Engineer: The target is an MJ1316 RNA cyclic group end recognition domain-containing protein from Methanomicrobia, possibly just one domain of it.

Target sequence: MGREKGDRMAEFDKGRRHPREILNEIKWRGLDMERCEIEVLHRGAPKDRITLKGSEISLGRSFFARGETMIPYHRILRIWYDGRTVYSRAAR

The starting binder is a nanobody: QVQLQESGGGLVQAGGSLRLSCVASGRTISDDANVWFRQAPGKERKFVAAIRGGGTYNAESVKGRFTISRDNAKNTVHLQMNSLKPEDTAVYYCHSVNHRLGLSYWGKGTQVTVSS

Where is the site?

Analyst: It covers a helical stretch of the target from Arg20 to Arg29, the loop just after it, and parts of the N-terminal loop. Numbering is sequential along each chain, not by an antibody scheme. All structures and binding changes here are computed, not measured. Each design mutates the incumbent, the best binder so far, and is compared with it.

Engineer: Which direction does predicted binding move with p.Val35Phe/p.Tyr57His?

Analyst: Sharply downward. In the starting binder, CDR1's Val35 rests against target Arg29, and CDR2's Tyr57 against target Asn24 and Trp28. The mutant cannot be placed reliably. Phenylalanine may crowd its spot, or histidine may offer too little surface.

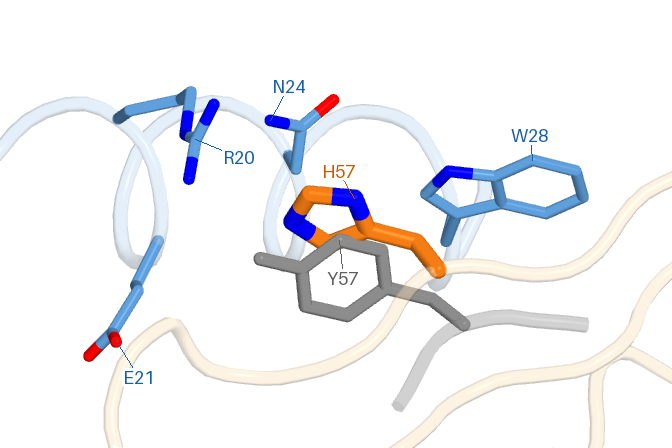
Binder p.Tyr57His near target Asn24 and Trp28, with the old side chain gray, the new one orange and target residues blue. Here and below, any dashes link polar atoms that lie close in one sampled model; the text follows the consensus of the predictions, so the two can differ.

Engineer: What is the expected affinity change for p.Ala33Ser/p.His99Leu?

Analyst: An increase, making this the incumbent. In CDR1, Ala33 only grazes the target, whereas serine hydrogen-bonds to the backbone of target Trp28. In CDR3, Leu99 gives up histidine's hydrogen bond to target Asp32 but still lies against it. Binder Val97 also meets target Gly30, and binder Arg45 no longer sits near the like-charged target Arg8. The new hydrogen bond plausibly helps, but neither mutation is isolated.

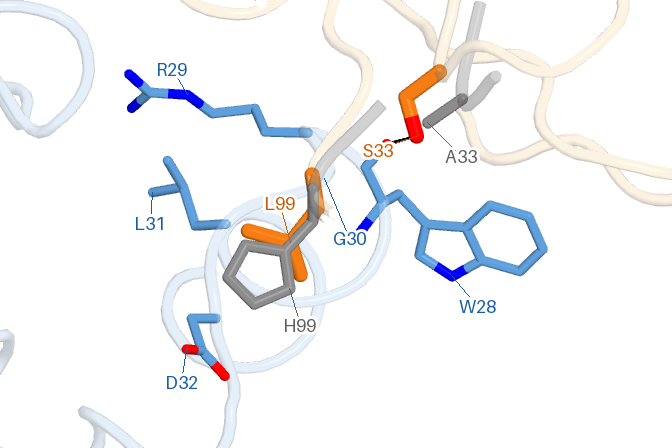
Binder p.Ala33Ser/p.His99Leu with target Trp28, Gly30 and Asp32.

Engineer: Up, down, or flat: predicted binding after p.Ser33Lys/p.Tyr57His?

Analyst: Far down, with no dependable binding arrangement. Lysine replaces the small hydroxyl that reaches target Trp28's backbone with a long, charged chain. Both designs carrying His57 fare badly, which casts suspicion on it without proving it responsible.

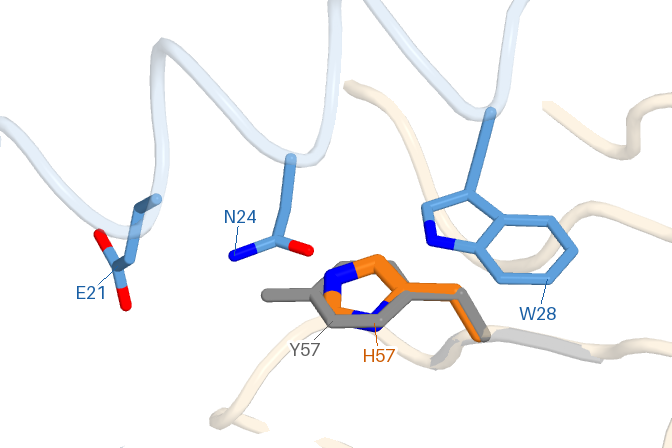
Binder p.Tyr57His laid onto the earlier pose, near target Asn24 and Trp28.

Engineer: Which way does modelled binding move with p.Val97Asn/p.Ser104Glu, both in CDR3?

Analyst: Upward, and both are carried forward. Val97 simply rests on target Gly30, while asparagine hydrogen-bonds to target Lys5 and the backbones of Arg29 and Gly30. Ser104 skims the target's N-terminal loop, while glutamate forms a salt bridge with its Arg3 and leans on Lys5. Binder Gly102 also gains a backbone-to-backbone hydrogen bond with that lysine. An amide and an acid seem well suited to exposed backbone and basic side chains.

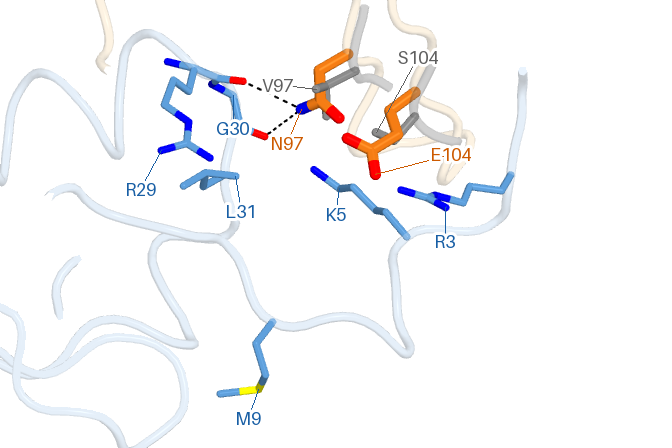
Binder p.Val97Asn/p.Ser104Glu with target Arg3, Lys5, Arg29 and Gly30.

Engineer: What affinity change is expected for p.Leu99Ile/p.Tyr105Arg?

Analyst: A large decrease. Residue 99 shifts from target Asp32 to Gly30. In CDR3, Tyr105 lies against target Met1 and Gly2, but arginine finds no lasting partner, perhaps because this loop is already rich in positive charge. Binder Asn97 and Gly102 also lose their hydrogen bonds to target Lys5.

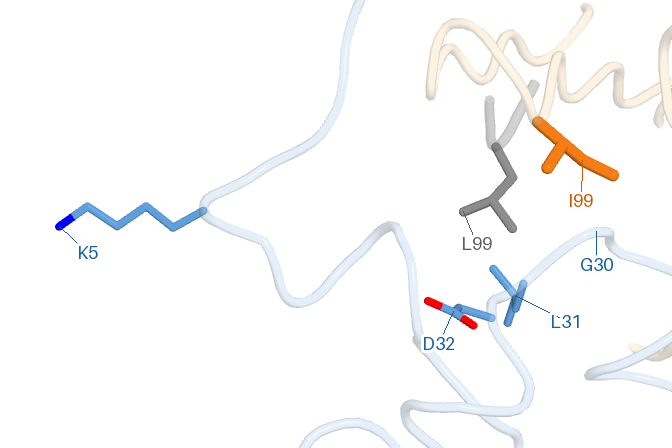
Binder p.Leu99Ile with target Lys5, Gly30 and Asp32.

Engineer: Is predicted binding up, down, or flat after p.Arg52Leu/p.Glu104Ser?

Analyst: Steeply down, and the complex becomes uncertain. Arg52 in CDR2 hydrogen-bonds to target Lys27's backbone and lies along Trp28. Leucine is shorter and has no side-chain donor, while Ser104 cannot keep the salt bridge to target Arg3. Either loss could matter.

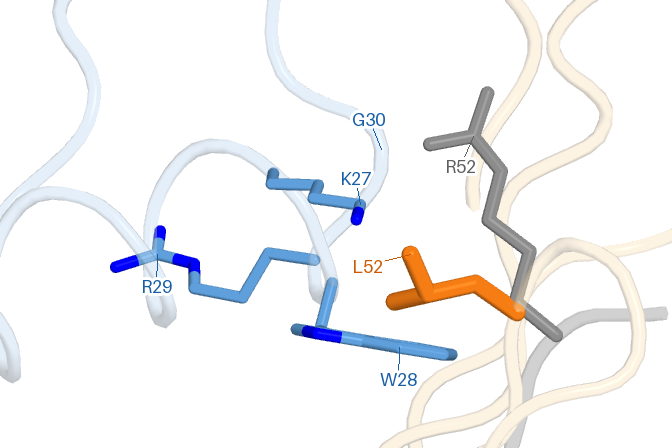
Binder p.Arg52Leu laid onto the earlier pose, near target Lys27 and Trp28.

Engineer: Where does computed binding go with p.Ala50Phe/p.Ala59Asp, both in CDR2?

Analyst: Far downward, with no convincing placement. Ala50 sits against target Trp28, where a phenyl ring may not fit. Ala59 brushes target Glu21, so aspartate would probably put two negative charges together.

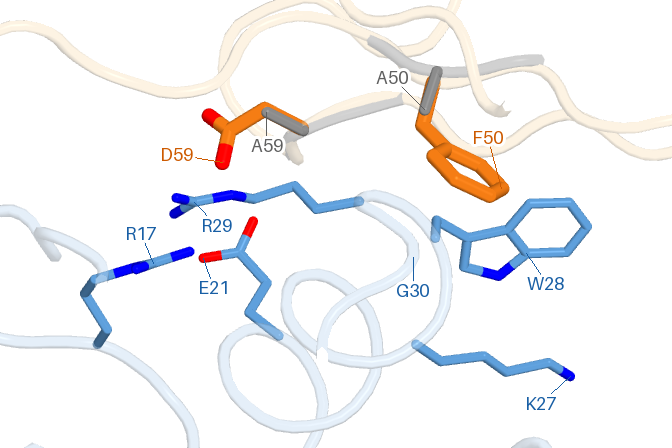
Binder p.Ala50Phe/p.Ala59Asp laid onto the earlier pose, near target Glu21 and Trp28.

Engineer: What is the expected affinity change for p.Ser33Ala/p.Leu99Pro?

Analyst: A large decrease. In the incumbent, Ser33 bonds to the backbones of target Trp28 and Gly30. Alanine loses both bonds, keeping only the contact with target Arg29. Proline, which restricts a loop's shape, leaves target Asp32 and just grazes Gly30. A new contact between binder Glu44 and target Asp13 does not compensate.

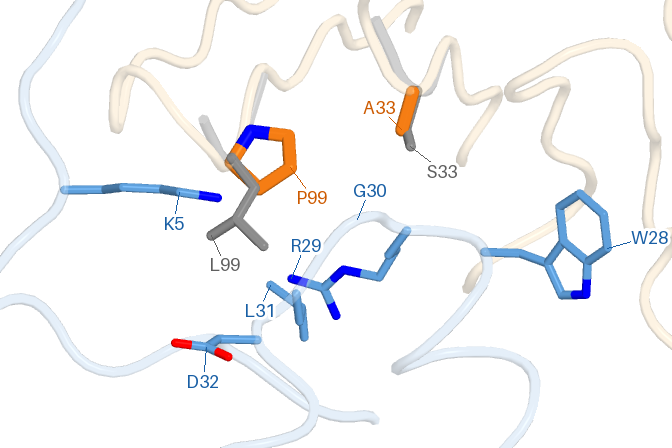
Binder p.Ser33Ala/p.Leu99Pro with target Trp28, Gly30 and Asp32.

Engineer: Up, down, or flat: modelled binding after p.Leu99Phe/p.Leu103Glu?

Analyst: Far down. Phe99 still meets target Asp32, but in CDR3, Glu103 finds no stable partner, although leucine there brushes target Arg3. Binder Asn97 and Gly102 lose their bonds to target Lys5, and binder Tyr105 leaves target Gly2. That suggests a wider disturbance of CDR3.

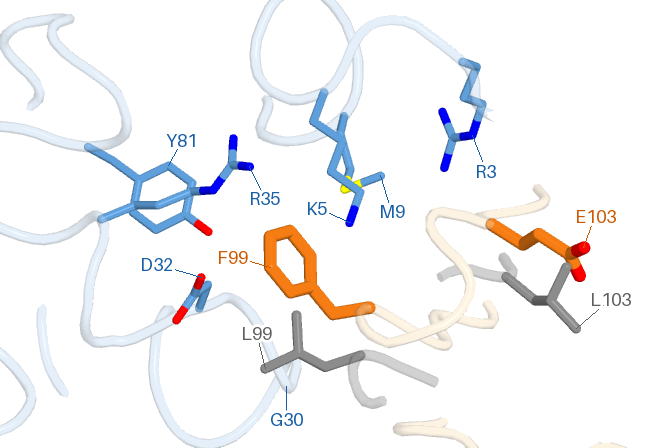
Binder p.Leu99Phe/p.Leu103Glu with target Arg3, Lys5 and Asp32.

Engineer: Which direction does predicted binding move with p.Ala50Ser/p.Gly102Tyr?

Analyst: Sharply downward, and the binder's position is unresolved. Serine puts a polar group where alanine touches target Trp28. Gly102 bonds to target Lys5 through its backbone, possibly in a shape that tyrosine adopts less easily.

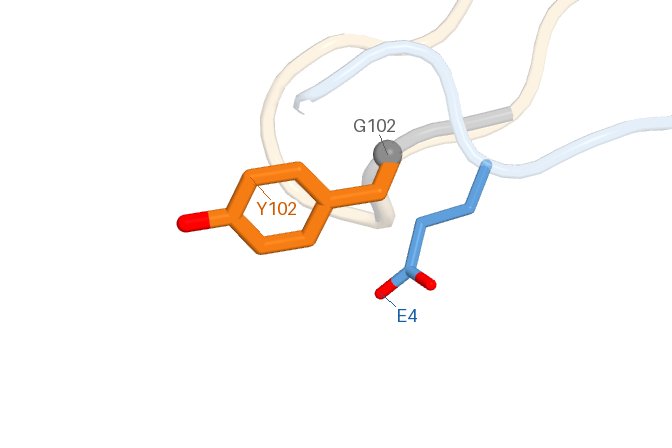
Binder p.Gly102Tyr laid onto the earlier pose, near target Glu4.

Engineer: What should affinity do with p.Ser33Ala/p.Leu99Met?

Analyst: It is predicted to fall greatly, with no trustworthy complex. Alanine again removes the hydroxyl that bonds to the target backbone, and flexible methionine replaces leucine at target Asp32. The repeated drop with Ala33 is consistent with that hydroxyl mattering, though residue 99 changes each time too.

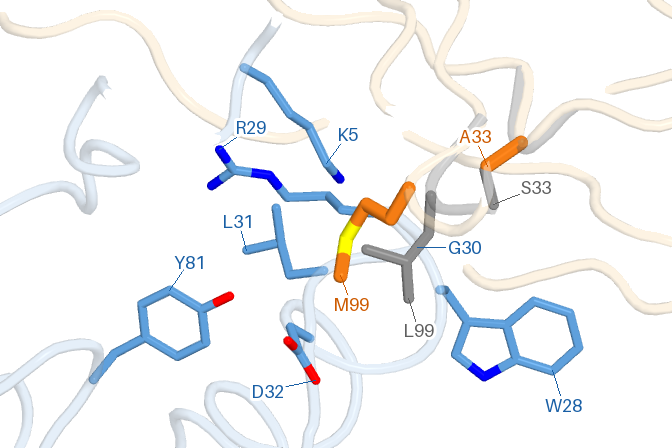
Binder p.Ser33Ala/p.Leu99Met laid onto the earlier pose, near target Trp28, Gly30 and Asp32.

Engineer: Up, down, or flat: predicted binding after p.Arg52Lys/p.Ala59Val?

Analyst: Up, giving a new incumbent. Lys52 stays against target Trp28 but lacks arginine's bond to the Lys27 backbone. Val59 makes fuller contact with target Glu21 than alanine does, while binder Glu60 stops nestling against it. Valine's extra surface may help, but these exchanges do not clearly explain the gain.

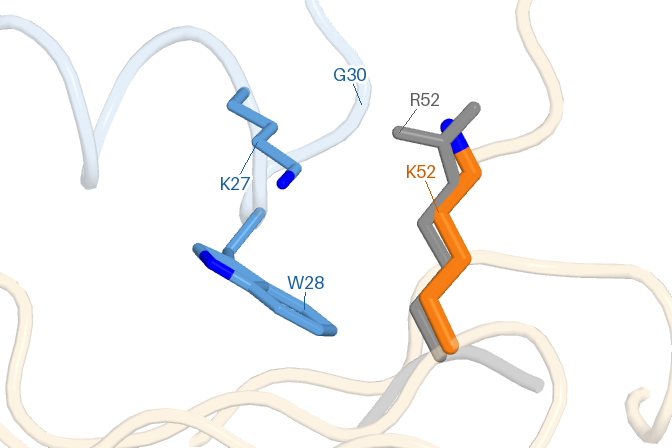
Binder p.Arg52Lys with target Lys27, Trp28 and Gly30.

Engineer: Which way does computed binding move with p.Gly55Phe/p.Tyr105Trp?

Analyst: Far downward, with no reliable fit. Gly55 in CDR2 lightly touches target Trp28, and Tyr105 rests on target Gly2. Both replacements add bulk, which these positions may not accommodate.

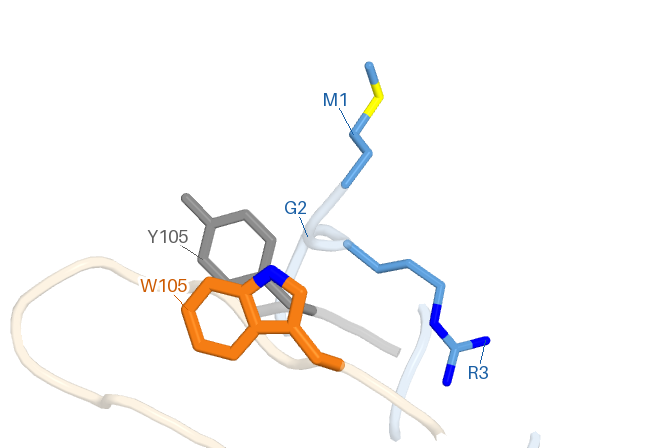
Binder p.Tyr105Trp with target Met1, Gly2 and Arg3.

Engineer: What is the expected affinity change for p.Lys52Arg/p.Leu99Tyr?

Analyst: A decrease. Arg52 recovers the bond to target Lys27's backbone and touches both Trp28 and Gly30, while Tyr99 keeps the contact with target Asp32. The contacts do not explain the drop, a reminder that an extra hydrogen bond need not improve a design.

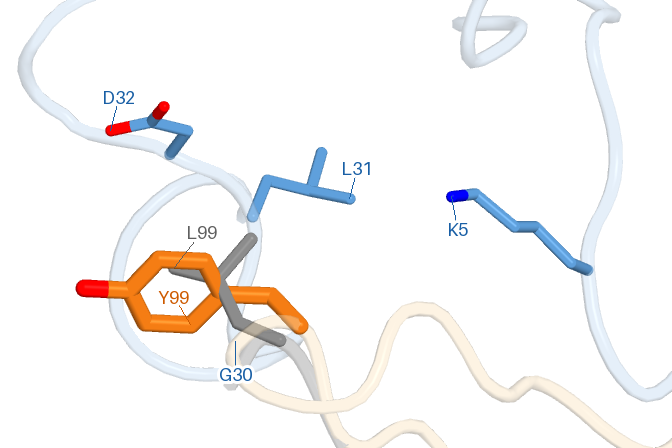
Binder p.Leu99Tyr with target Lys5, Gly30 and Asp32.

Engineer: Is modelled binding up, down, or flat after p.Lys52Met/p.Tyr57Leu?

Analyst: Steeply down, and the binder cannot be positioned with confidence. Both original residues lie against target Trp28. Losing lysine's charge and tyrosine's ring together may undo that fit.

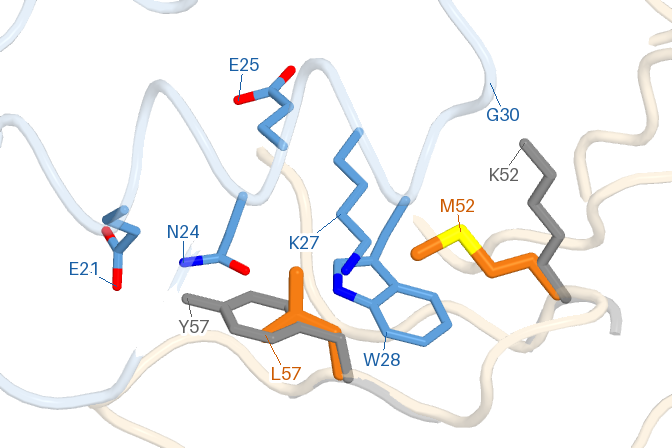
Binder p.Lys52Met/p.Tyr57Leu laid onto the earlier pose, near target Asn24 and Trp28.

Engineer: Which direction does predicted binding move with p.Ser33Asn/p.Leu99Phe?

Analyst: Sharply downward. Asn33 touches target Gly30 but loses serine's bond to Trp28 and its contact with Arg29. Phe99 stays at target Asp32. Binder Lys52 leaves target Trp28, and binder Asn97 loses its bond to target Gly30, though binder Lys46 gains a salt bridge with target Asp13. The larger side chains may displace their neighbours.

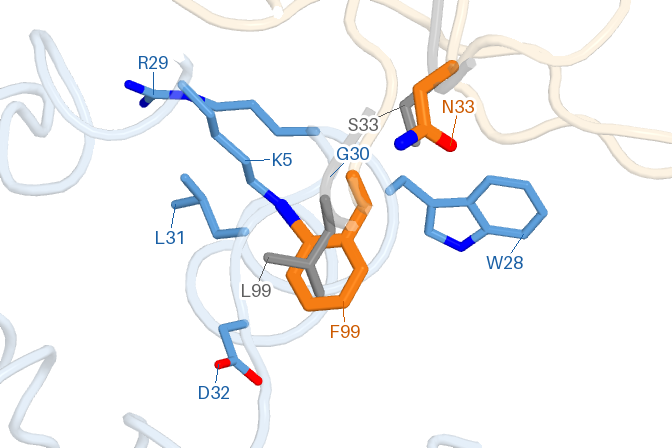
Binder p.Ser33Asn/p.Leu99Phe with target Trp28, Arg29, Gly30 and Asp32.

Engineer: What affinity change is expected for p.Val35Glu/p.Tyr105Arg?

Analyst: A large decrease. Glu35 meets target Arg29 more fully than valine now does, but forms no salt bridge. Arg105 again has no lasting partner, giving up tyrosine's contact with target Gly2. Binder Ser33 also leaves target Arg29, and binder Val59 leaves target Glu21. Opposite charges side by side evidently guarantee nothing.

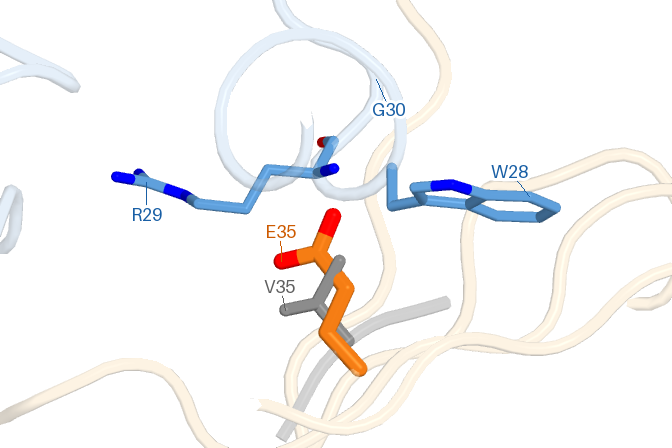
Binder p.Val35Glu with target Trp28, Arg29 and Gly30.

Engineer: Up, down, or flat: predicted binding after p.Thr56Leu/p.Val59Arg?

Analyst: Far down, without a dependable complex. Thr56 in CDR2 only skims target Trp28, while Val59 sits against target Glu21. Arginine could in principle pair with that glutamate, but it may be too long here, and Leu56 may also be responsible.

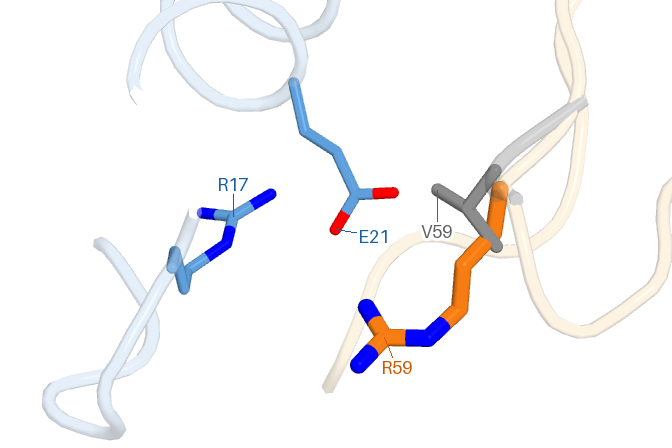
Binder p.Val59Arg laid onto the earlier pose, near target Arg17 and Glu21.

Engineer: Where does modelled binding go with p.Tyr57Met/p.Tyr105Ser?

Analyst: Downward. Met57 keeps tyrosine's contacts with target Asn24 and Trp28, so a ring is not essential for reaching them. Ser105 loses the contact with target Gly2, which may account for some of the decline.

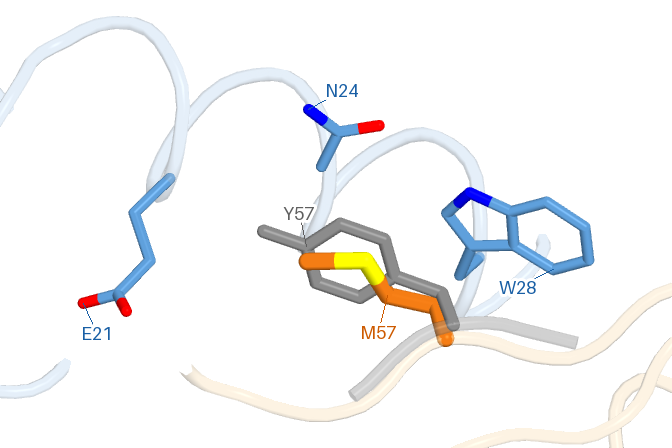
Binder p.Tyr57Met with target Glu21, Asn24 and Trp28.

Engineer: Which design is best overall?

Analyst: The one carrying p.Ala33Ser/p.Arg52Lys/p.Ala59Val/p.Val97Asn/p.His99Leu/p.Ser104Glu. It is predicted to bind far better than the start, with a confidently modelled interface.

Final sequence: QVQLQESGGGLVQAGGSLRLSCVASGRTISDDSNVWFRQAPGKERKFVAAIKGGGTYNVESVKGRFTISRDNAKNTVHLQMNSLKPEDTAVYYCHSNNLRLGLEYWGKGTQVTVSS

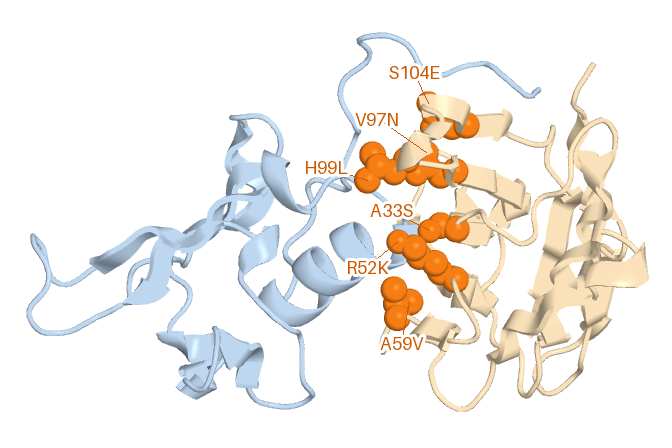
The whole final complex, with the target pale blue, the binder pale orange and side chains that differ from the start as orange spheres.

Engineer: So what does this target want from a binder?

Analyst: The mutations come in pairs, so single-position preferences are inferences. Around target Trp28, the predictions favor a small Ala50, a long, basic residue at 52 and an aromatic Tyr57, with compact Val59 against target Glu21. The binder's framework supports these, with Phe37 on target Arg29, Phe47 on Glu25, and Glu44 in a salt bridge with Lys14.

For the target backbone from Trp28 to Gly30, they favor short hydrogen-bonding side chains, Ser33 and Asn97, with Leu99 beside target Asp32. Along the target's N-terminal loop, they favor Asn97 and Gly102 bonding to Lys5, and Tyr105 resting on Gly2. Binder Glu104 lies against target Lys5 and, in the final model, holds Arg3 backbone to backbone rather than by a salt bridge.

They disfavor designs that replace binder Ser33 or Leu99, add bulk at 50, 55 or 102, put a charge at 59, or give up tyrosine at 57 or 105.